Engineer: The target is a two-component system response regulator from Thiotrichales, possibly just one domain of it: MPDSLRFVIADDESHIRNLLEIMVSSIGYEVVGLAEDGKQALQMYTDLQPDVLLLDINMPNMSGVDVLHEVITMNPSAIVIMLTSLNSLDIVRQCLGGGAKQYILKDNSIDNMRTILEEAILKNITAELL

The starting binder is a nanobody: QVQLQESGGGLVQAGGSLRLSCAASGNVSNIKASGWYRQAPGKEREFVAGILPVGRAEYADSVKGRFTISRDNAKNTVYLQMNSLKPEDTAVYYCAVLLRLGAYTSGSKTYWGQGTQVTVSS

Folding the sequences together gives this model.
Amino acid sequence: MPDSLRFVIADDESHIRNLLEIMVSSIGYEVVGLAEDGKQALQMYTDLQPDVLLLDINMPNMSGVDVLHEVITMNPSAIVIMLTSLNSLDIVRQCLGGGAKQYILKDNSIDNMRTILEEAILKNITAELL
Amino acid sequence: QVQLQESGGGLVQAGGSLRLSCAASGNVSNIKASGWYRQAPGKEREFVAGILPVGRAEYADSVKGRFTISRDNAKNTVYLQMNSLKPEDTAVYYCAVLLRLGAYTSGSKTYWGQGTQVTVSS
Repeated sequence: MPDSLRFVIADDESHIRNLLEIMVSSIGYEVVGLAEDGKQALQMYTDLQPDVLLLDINMPNMSGVDVLHEVITMNPSAIVIMLTSLNSLDIVRQCLGGGAKQYILKDNSIDNMRTILEEAILKNITAELL
Repeated sequence: QVQLQESGGGLVQAGGSLRLSCAASGNVSNIKASGWYRQAPGKEREFVAGILPVGRAEYADSVKGRFTISRDNAKNTVYLQMNSLKPEDTAVYYCAVLLRLGAYTSGSKTYWGQGTQVTVSS
């Protein structure tokens, strides 16, 4: 049987976590953790060892930027895809420079989010083949 | 932990077609991705096509529209259909899989087949 990629989704809004969980599962991947804040996200990353972390930037008690830094420090090859609302573009640029592989705007249609996610996964997983 | 067997290579005239197969055995439940690479004499190995278990595929620009990668999960086999072959497609073609190393690690390793020769004559 083919392997299922394993995801942790971190976002402080429950409707966003639920939407993304449905989307990831509909592609055929497994959601192994749902984190409500940055401390949970970091703990779940360590404990569950996911293939992909979907990571909200604007979390109130530990920012996604700080989580990204810790995850990349632990695993420079980590596949972290940032989740953002529109007016955080400067922070998104910083996150990409800090090791994030892609970003997704949370106001995109579900089809557009799916496309961006699938392209990011394909590129980063096939790069590991080299 | 996984063994790959390529087949389907050979000699073909320009404009012809070949279908390569890559049969995987062993620990096939942990394959994160599969792909085809090629290496011509005196050149570096280059990416041809890759496919994820969910079916999404990527191609090198040089083969888009001519080559198609596909998979048969029941047979643990990946195929490369090569149409409109050109002399510059002449190479040894390698199957590769990216294998997860364990249930509680994101670590992965690439396994390679031994290769199959494709020769396209003008």

Where does it sit?

Analyst: Against a helical stretch, target E118 to L129, and nearby loop residues including D3 and D51. Binder L52 meets target L122 and I125, while binder K32, R56 and R100 pair with acidic side chains. Numbering is sequential along each chain, not by an antibody scheme. All structures and binding outcomes here are computed, not measured.

Engineer: Is K32R, in CDR1, harmful or helpful to the complex?

Analyst: Harmful, by prediction. Binder K32 lies against target L5 and forms salt bridges with D51 and E128. Arginine keeps the charge but yields no reliable pose, so its broader tip may not fit. We keep the starting design.

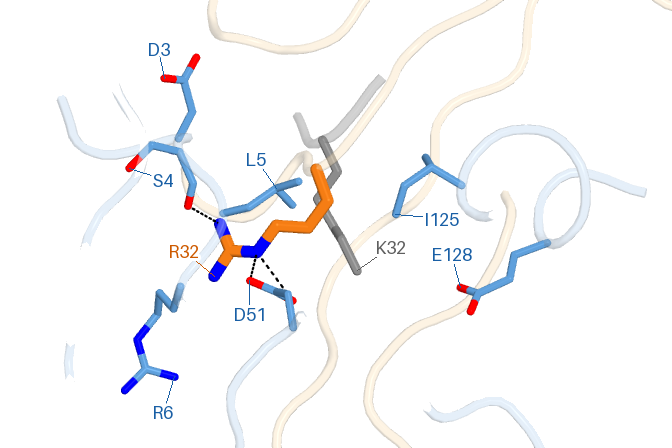
K32R near target L5, D51 and E128, with the old side chain gray, the new one orange and target residues blue. In every panel, a dashed line is a polar contact in that particular model; the text counts only contacts that most of the models share.

Engineer: Should P53F, in CDR2, be considered a gain-of-binding variant?

Analyst: No, it is predicted to lose binding. The proline only grazes target D3. Phenylalanine rests against P2 and D3, but binder N73 loses its contact with P2. The ring may crowd the target's N-terminus.

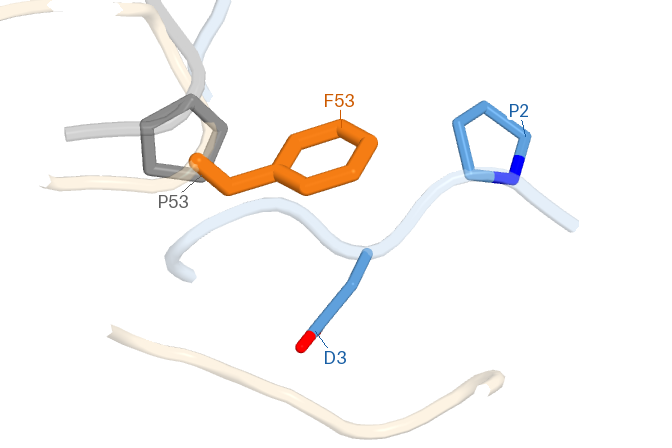
P53F with target P2 and D3.

Engineer: Is L98V, in CDR3, a weaker or stronger partner?

Analyst: Much weaker, the predictions suggest. Binder L98 nestles against target E128 and L129, and with valine the complex cannot be placed confidently. The shorter side chain may fall short of that surface.

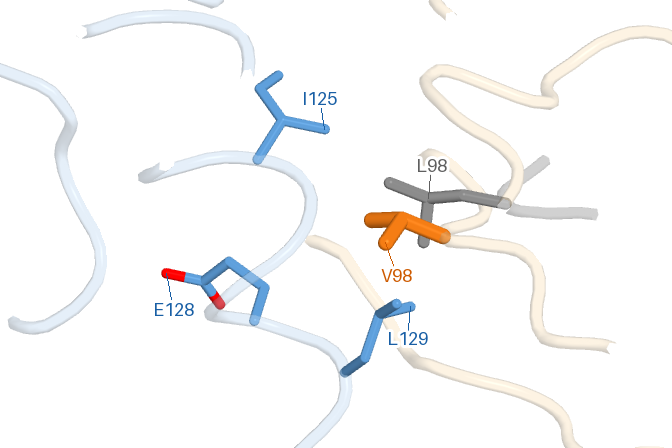
L98V with target I125, E128 and L129.

Engineer: Evaluate the effect of P53G on affinity.

Analyst: Predicted affinity increases, making this the current lead. Glycine, like proline, hardly meets target D3. Elsewhere, binder T105 and S106 gain hydrogen bonds to target Q49, while S29 loses its backbone bond to D3 and N73 leaves P2. A more flexible CDR2 may let the nanobody settle differently.

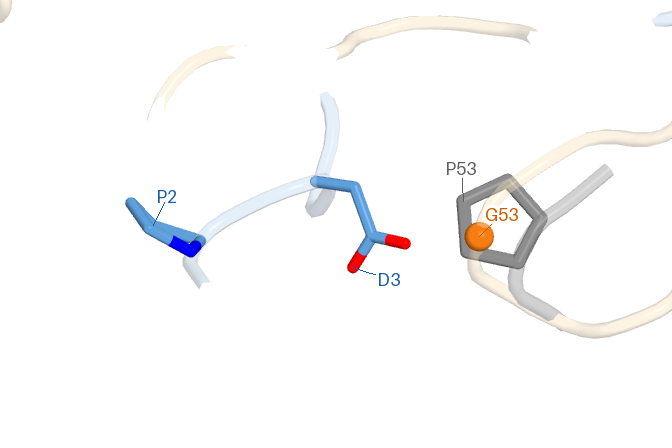
P53G with target P2 and D3.

Engineer: Does R56S+V97L harm or help?

Analyst: Neither; it is modelled as roughly neutral and is not kept. In CDR2, R56 gives up its salt bridge to target E118, and serine just brushes L122. In CDR3, either residue at 97 scarcely reaches target L129. New packing, of binder A33 with target L129 and binder L52 with target I121, may compensate, but the substitutions' effects cannot be separated.

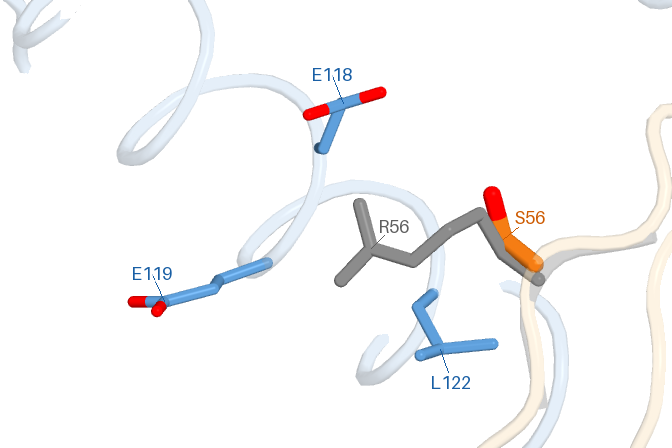
R56S with target E118, E119 and L122.

Engineer: Does S106G, in CDR3, gain binding?

Analyst: No, computed binding falls. The backbone hydrogen bond from 106 to target Q49 disappears, as does T105's bond to Q49, although binder K32 and R100 gain packing with target D51 and R6. Glycine probably loosens this part of the loop.

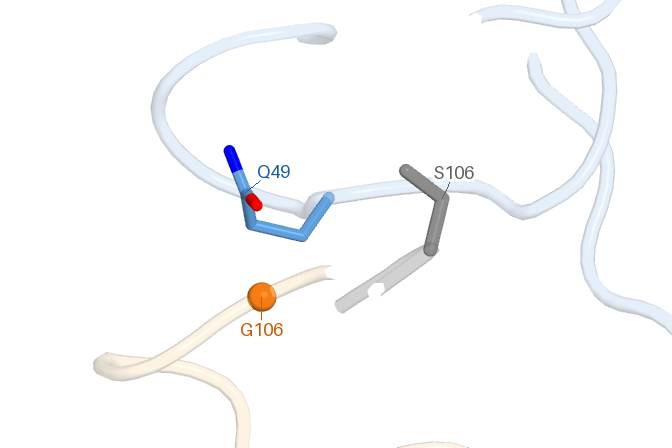
S106G with target Q49, the old binder laid onto the new pose.

Engineer: Is L98H a weaker or stronger partner?

Analyst: Far weaker, as modelled. Leucine's fit against target E128 and L129 gives way to no dependable pose. A polar ring seems a poor replacement for an aliphatic contact.

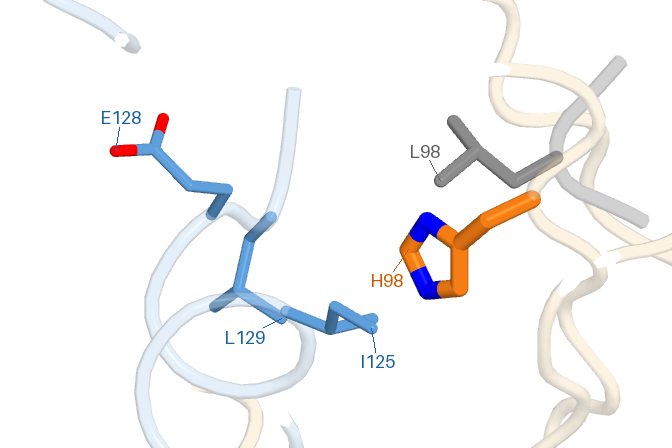
L98H with target I125, E128 and L129.

Engineer: What does N30R+Y104R do to affinity?

Analyst: Predicted affinity rises, and both join the current lead. Position 30 in CDR1 shifts from grazing target P2 to grazing D3, while 104 in CDR3 stays at the fringe of R6, L48 and Q49. Binder I31 gains a backbone bond to target D3, K32 packs against D3, and N73 returns to P2, but S106 loses its bond to Q49. Extra positive charge may suit this acidic target, though neither substitution can be credited alone.

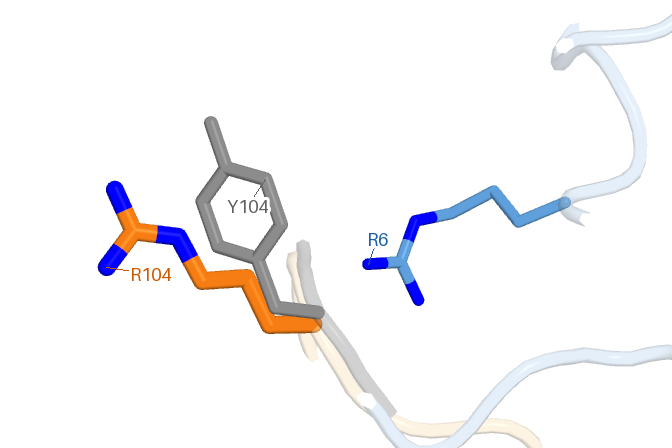
Y104R with target R6.

Engineer: Is S106N harmful or helpful?

Analyst: Helpful, by prediction, and it enters the current lead. Serine here only skims the target. Asparagine hydrogen-bonds to target Y45 and the backbone of P50, lies against Q49, and restores the backbone bond to Q49. Binder R104 adds a backbone bond to target R6, while R100 loses packing with D3. The longer amide apparently reaches polar partners that serine cannot.

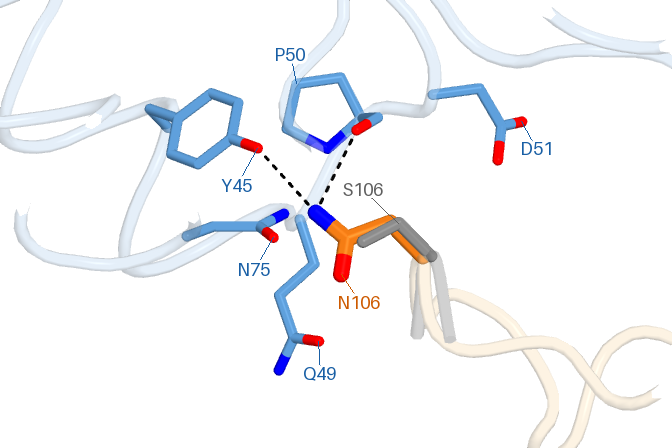
S106N with target Y45, Q49, P50, D51 and N75.

Engineer: Is L98I a gain-of-binding variant?

Analyst: No, the predicted loss is large. Isoleucine keeps target L129 but trades E128 for I125. Binder T110 loses its hydrogen bond to E128's backbone and E58 its bond to target T126, despite new contacts from binder Y37, R100 and W112. Branching nearer the backbone, as in valine, may shift how the helix sits.

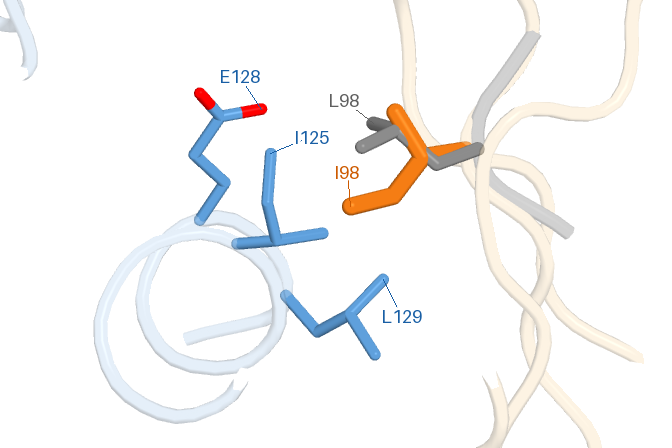
L98I with target I125, E128 and L129.

Engineer: Does E58Y, in CDR2, make a weaker or stronger partner?

Analyst: Weaker, in the model. Tyrosine preserves the contact with target L122 but loses glutamate's hydrogen bond to T126, and binder L52 slips off target I121. That polar link seems worth more than an aromatic surface.

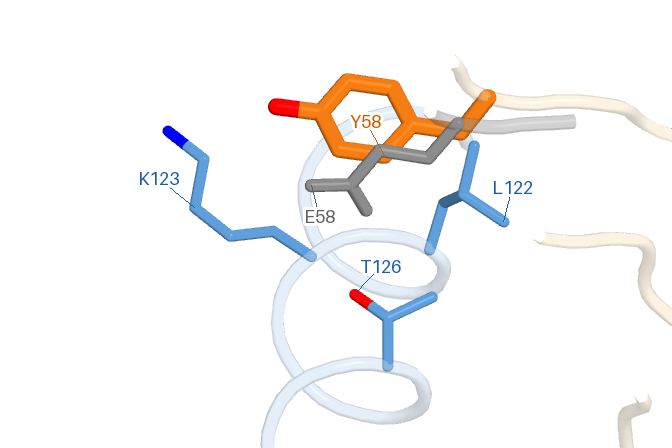
E58Y with target L122, K123 and T126.

Engineer: Evaluate G53P, which restores the starting residue.

Analyst: Computed affinity increases, so proline returns to the current lead. Both residues only skirt the target's N-terminus, and binder I31, K32 and N73 lose contacts with target D3, L5 and P2 respectively. The contacts do not explain the gain. Since glycine is favored at the earlier step, the preference evidently depends on the substitutions added in between.

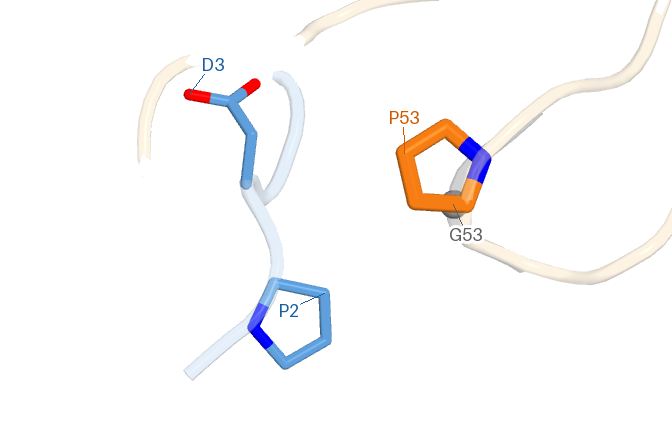
G53P with target P2 and D3.

Engineer: Does L98Y harm or help the complex?

Analyst: It is predicted to harm it greatly. In place of leucine's packing with target E128 and L129, there is no trustworthy pose. With smaller, isomeric and ring-bearing replacements all faring badly, leucine's particular shape seems to matter.

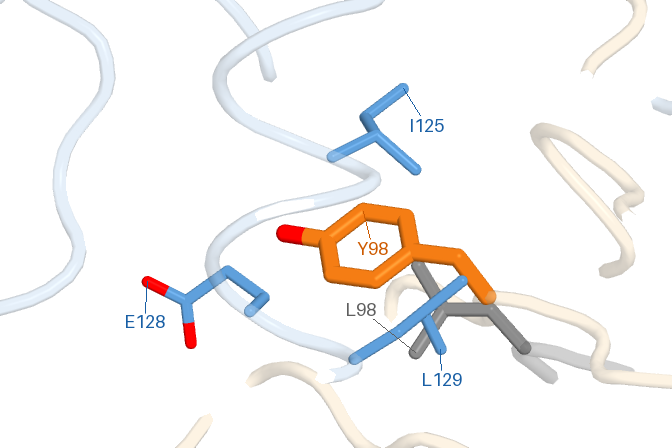
L98Y with target I125, E128 and L129.

Engineer: Does P53L gain binding?

Analyst: No, modelled binding drops sharply. Leucine presses against target P2, which proline only grazes. Binder R100 exchanges its salt bridge with target D3 for a bond to the S4 backbone, and K32 regains L5. As with phenylalanine, bulk here may displace the N-terminus.

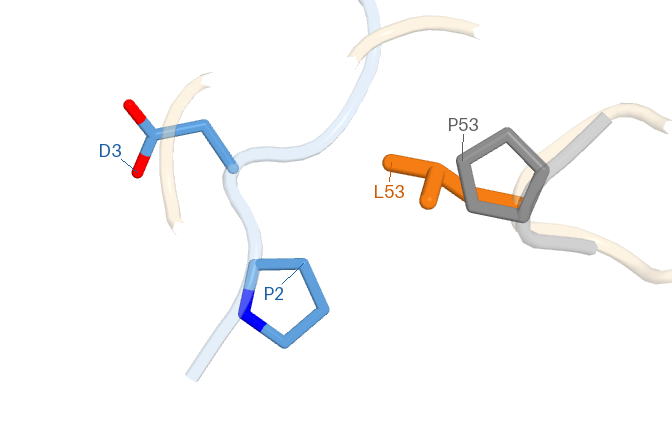
P53L with target P2 and D3.

Engineer: Is S108M, in CDR3, a weaker or stronger partner?

Analyst: Much weaker, by prediction. Serine lightly touches target E128, while methionine finds no lasting contact. Binder E58 loses its bond to target T126 and T105 leaves Q49, though binder Y37, P53 and L98 gain contacts. The damage may be indirect, through the loop's shape.

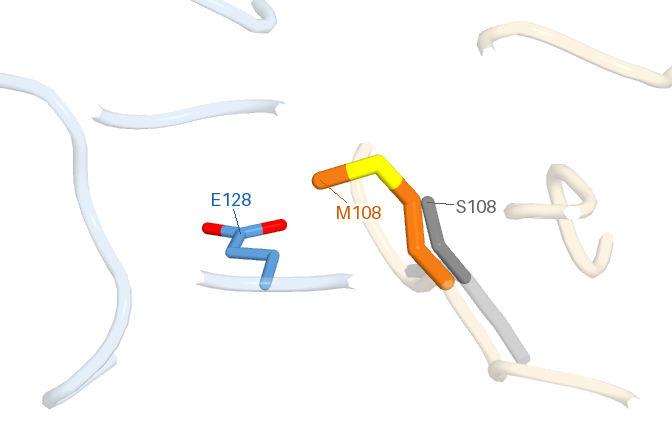
S108M with target E128.

Engineer: How does R30Y affect affinity?

Analyst: Predicted affinity decreases. Arginine hardly reaches target D3, whereas tyrosine lies against P2 and bonds to D3 through its backbone. Binder I31 and K32 also gain contacts, but S29's backbone bond and R100's salt bridge to D3 are lost, along with T105's packing against Q49. The new contacts apparently do not repay these losses.

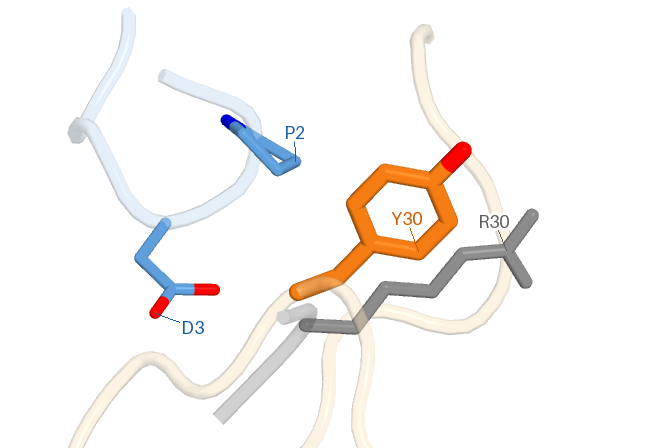
R30Y with target P2 and D3.

Engineer: Which design is best overall?

Analyst: The one carrying N30R+Y104R+S106N, with proline back at 53. Its modelled interface is confident, and it is predicted to bind far better than the start: QVQLQESGGGLVQAGGSLRLSCAASGNVSRIKASGWYRQAPGKEREFVAGILPVGRAEYADSVKGRFTISRDNAKNTVYLQMNSLKPEDTAVYYCAVLLRLGARTNGSKTYWGQGTQVTVSS

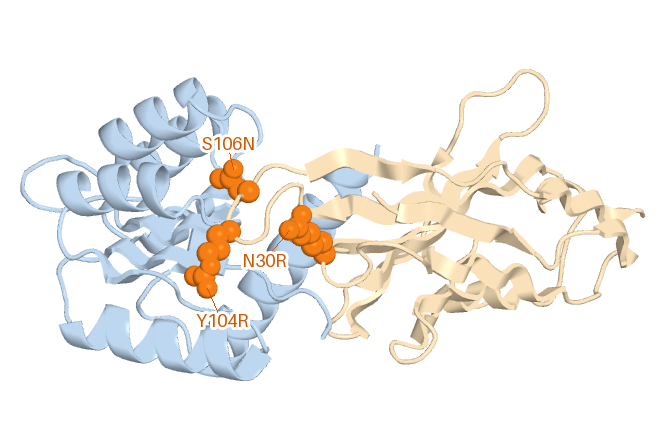
The final complex, target pale blue and binder pale orange, with side chains that differ from the start as orange spheres.

Engineer: What does this target want from a binder?

Analyst: The predictions favor hydrophobic cover for target L122, I125, L129 and L130, supplied by binder L52, Y37, W112 and L98, where no tested replacement matches leucine. They favor positive charge toward target D3 and D51, from binder K32 and R100, and polar anchors: binder E58 to target T126, and an amide at binder 106 for target Y45, Q49 and P50. Arginines at binder 30 and 104 are favored as a pair, while R56's salt bridge looks dispensable, at least alongside V97L. They disfavor bulk at binder 53, arginine at 32, glycine at 106, methionine at 108, and tyrosine at 30 or 58.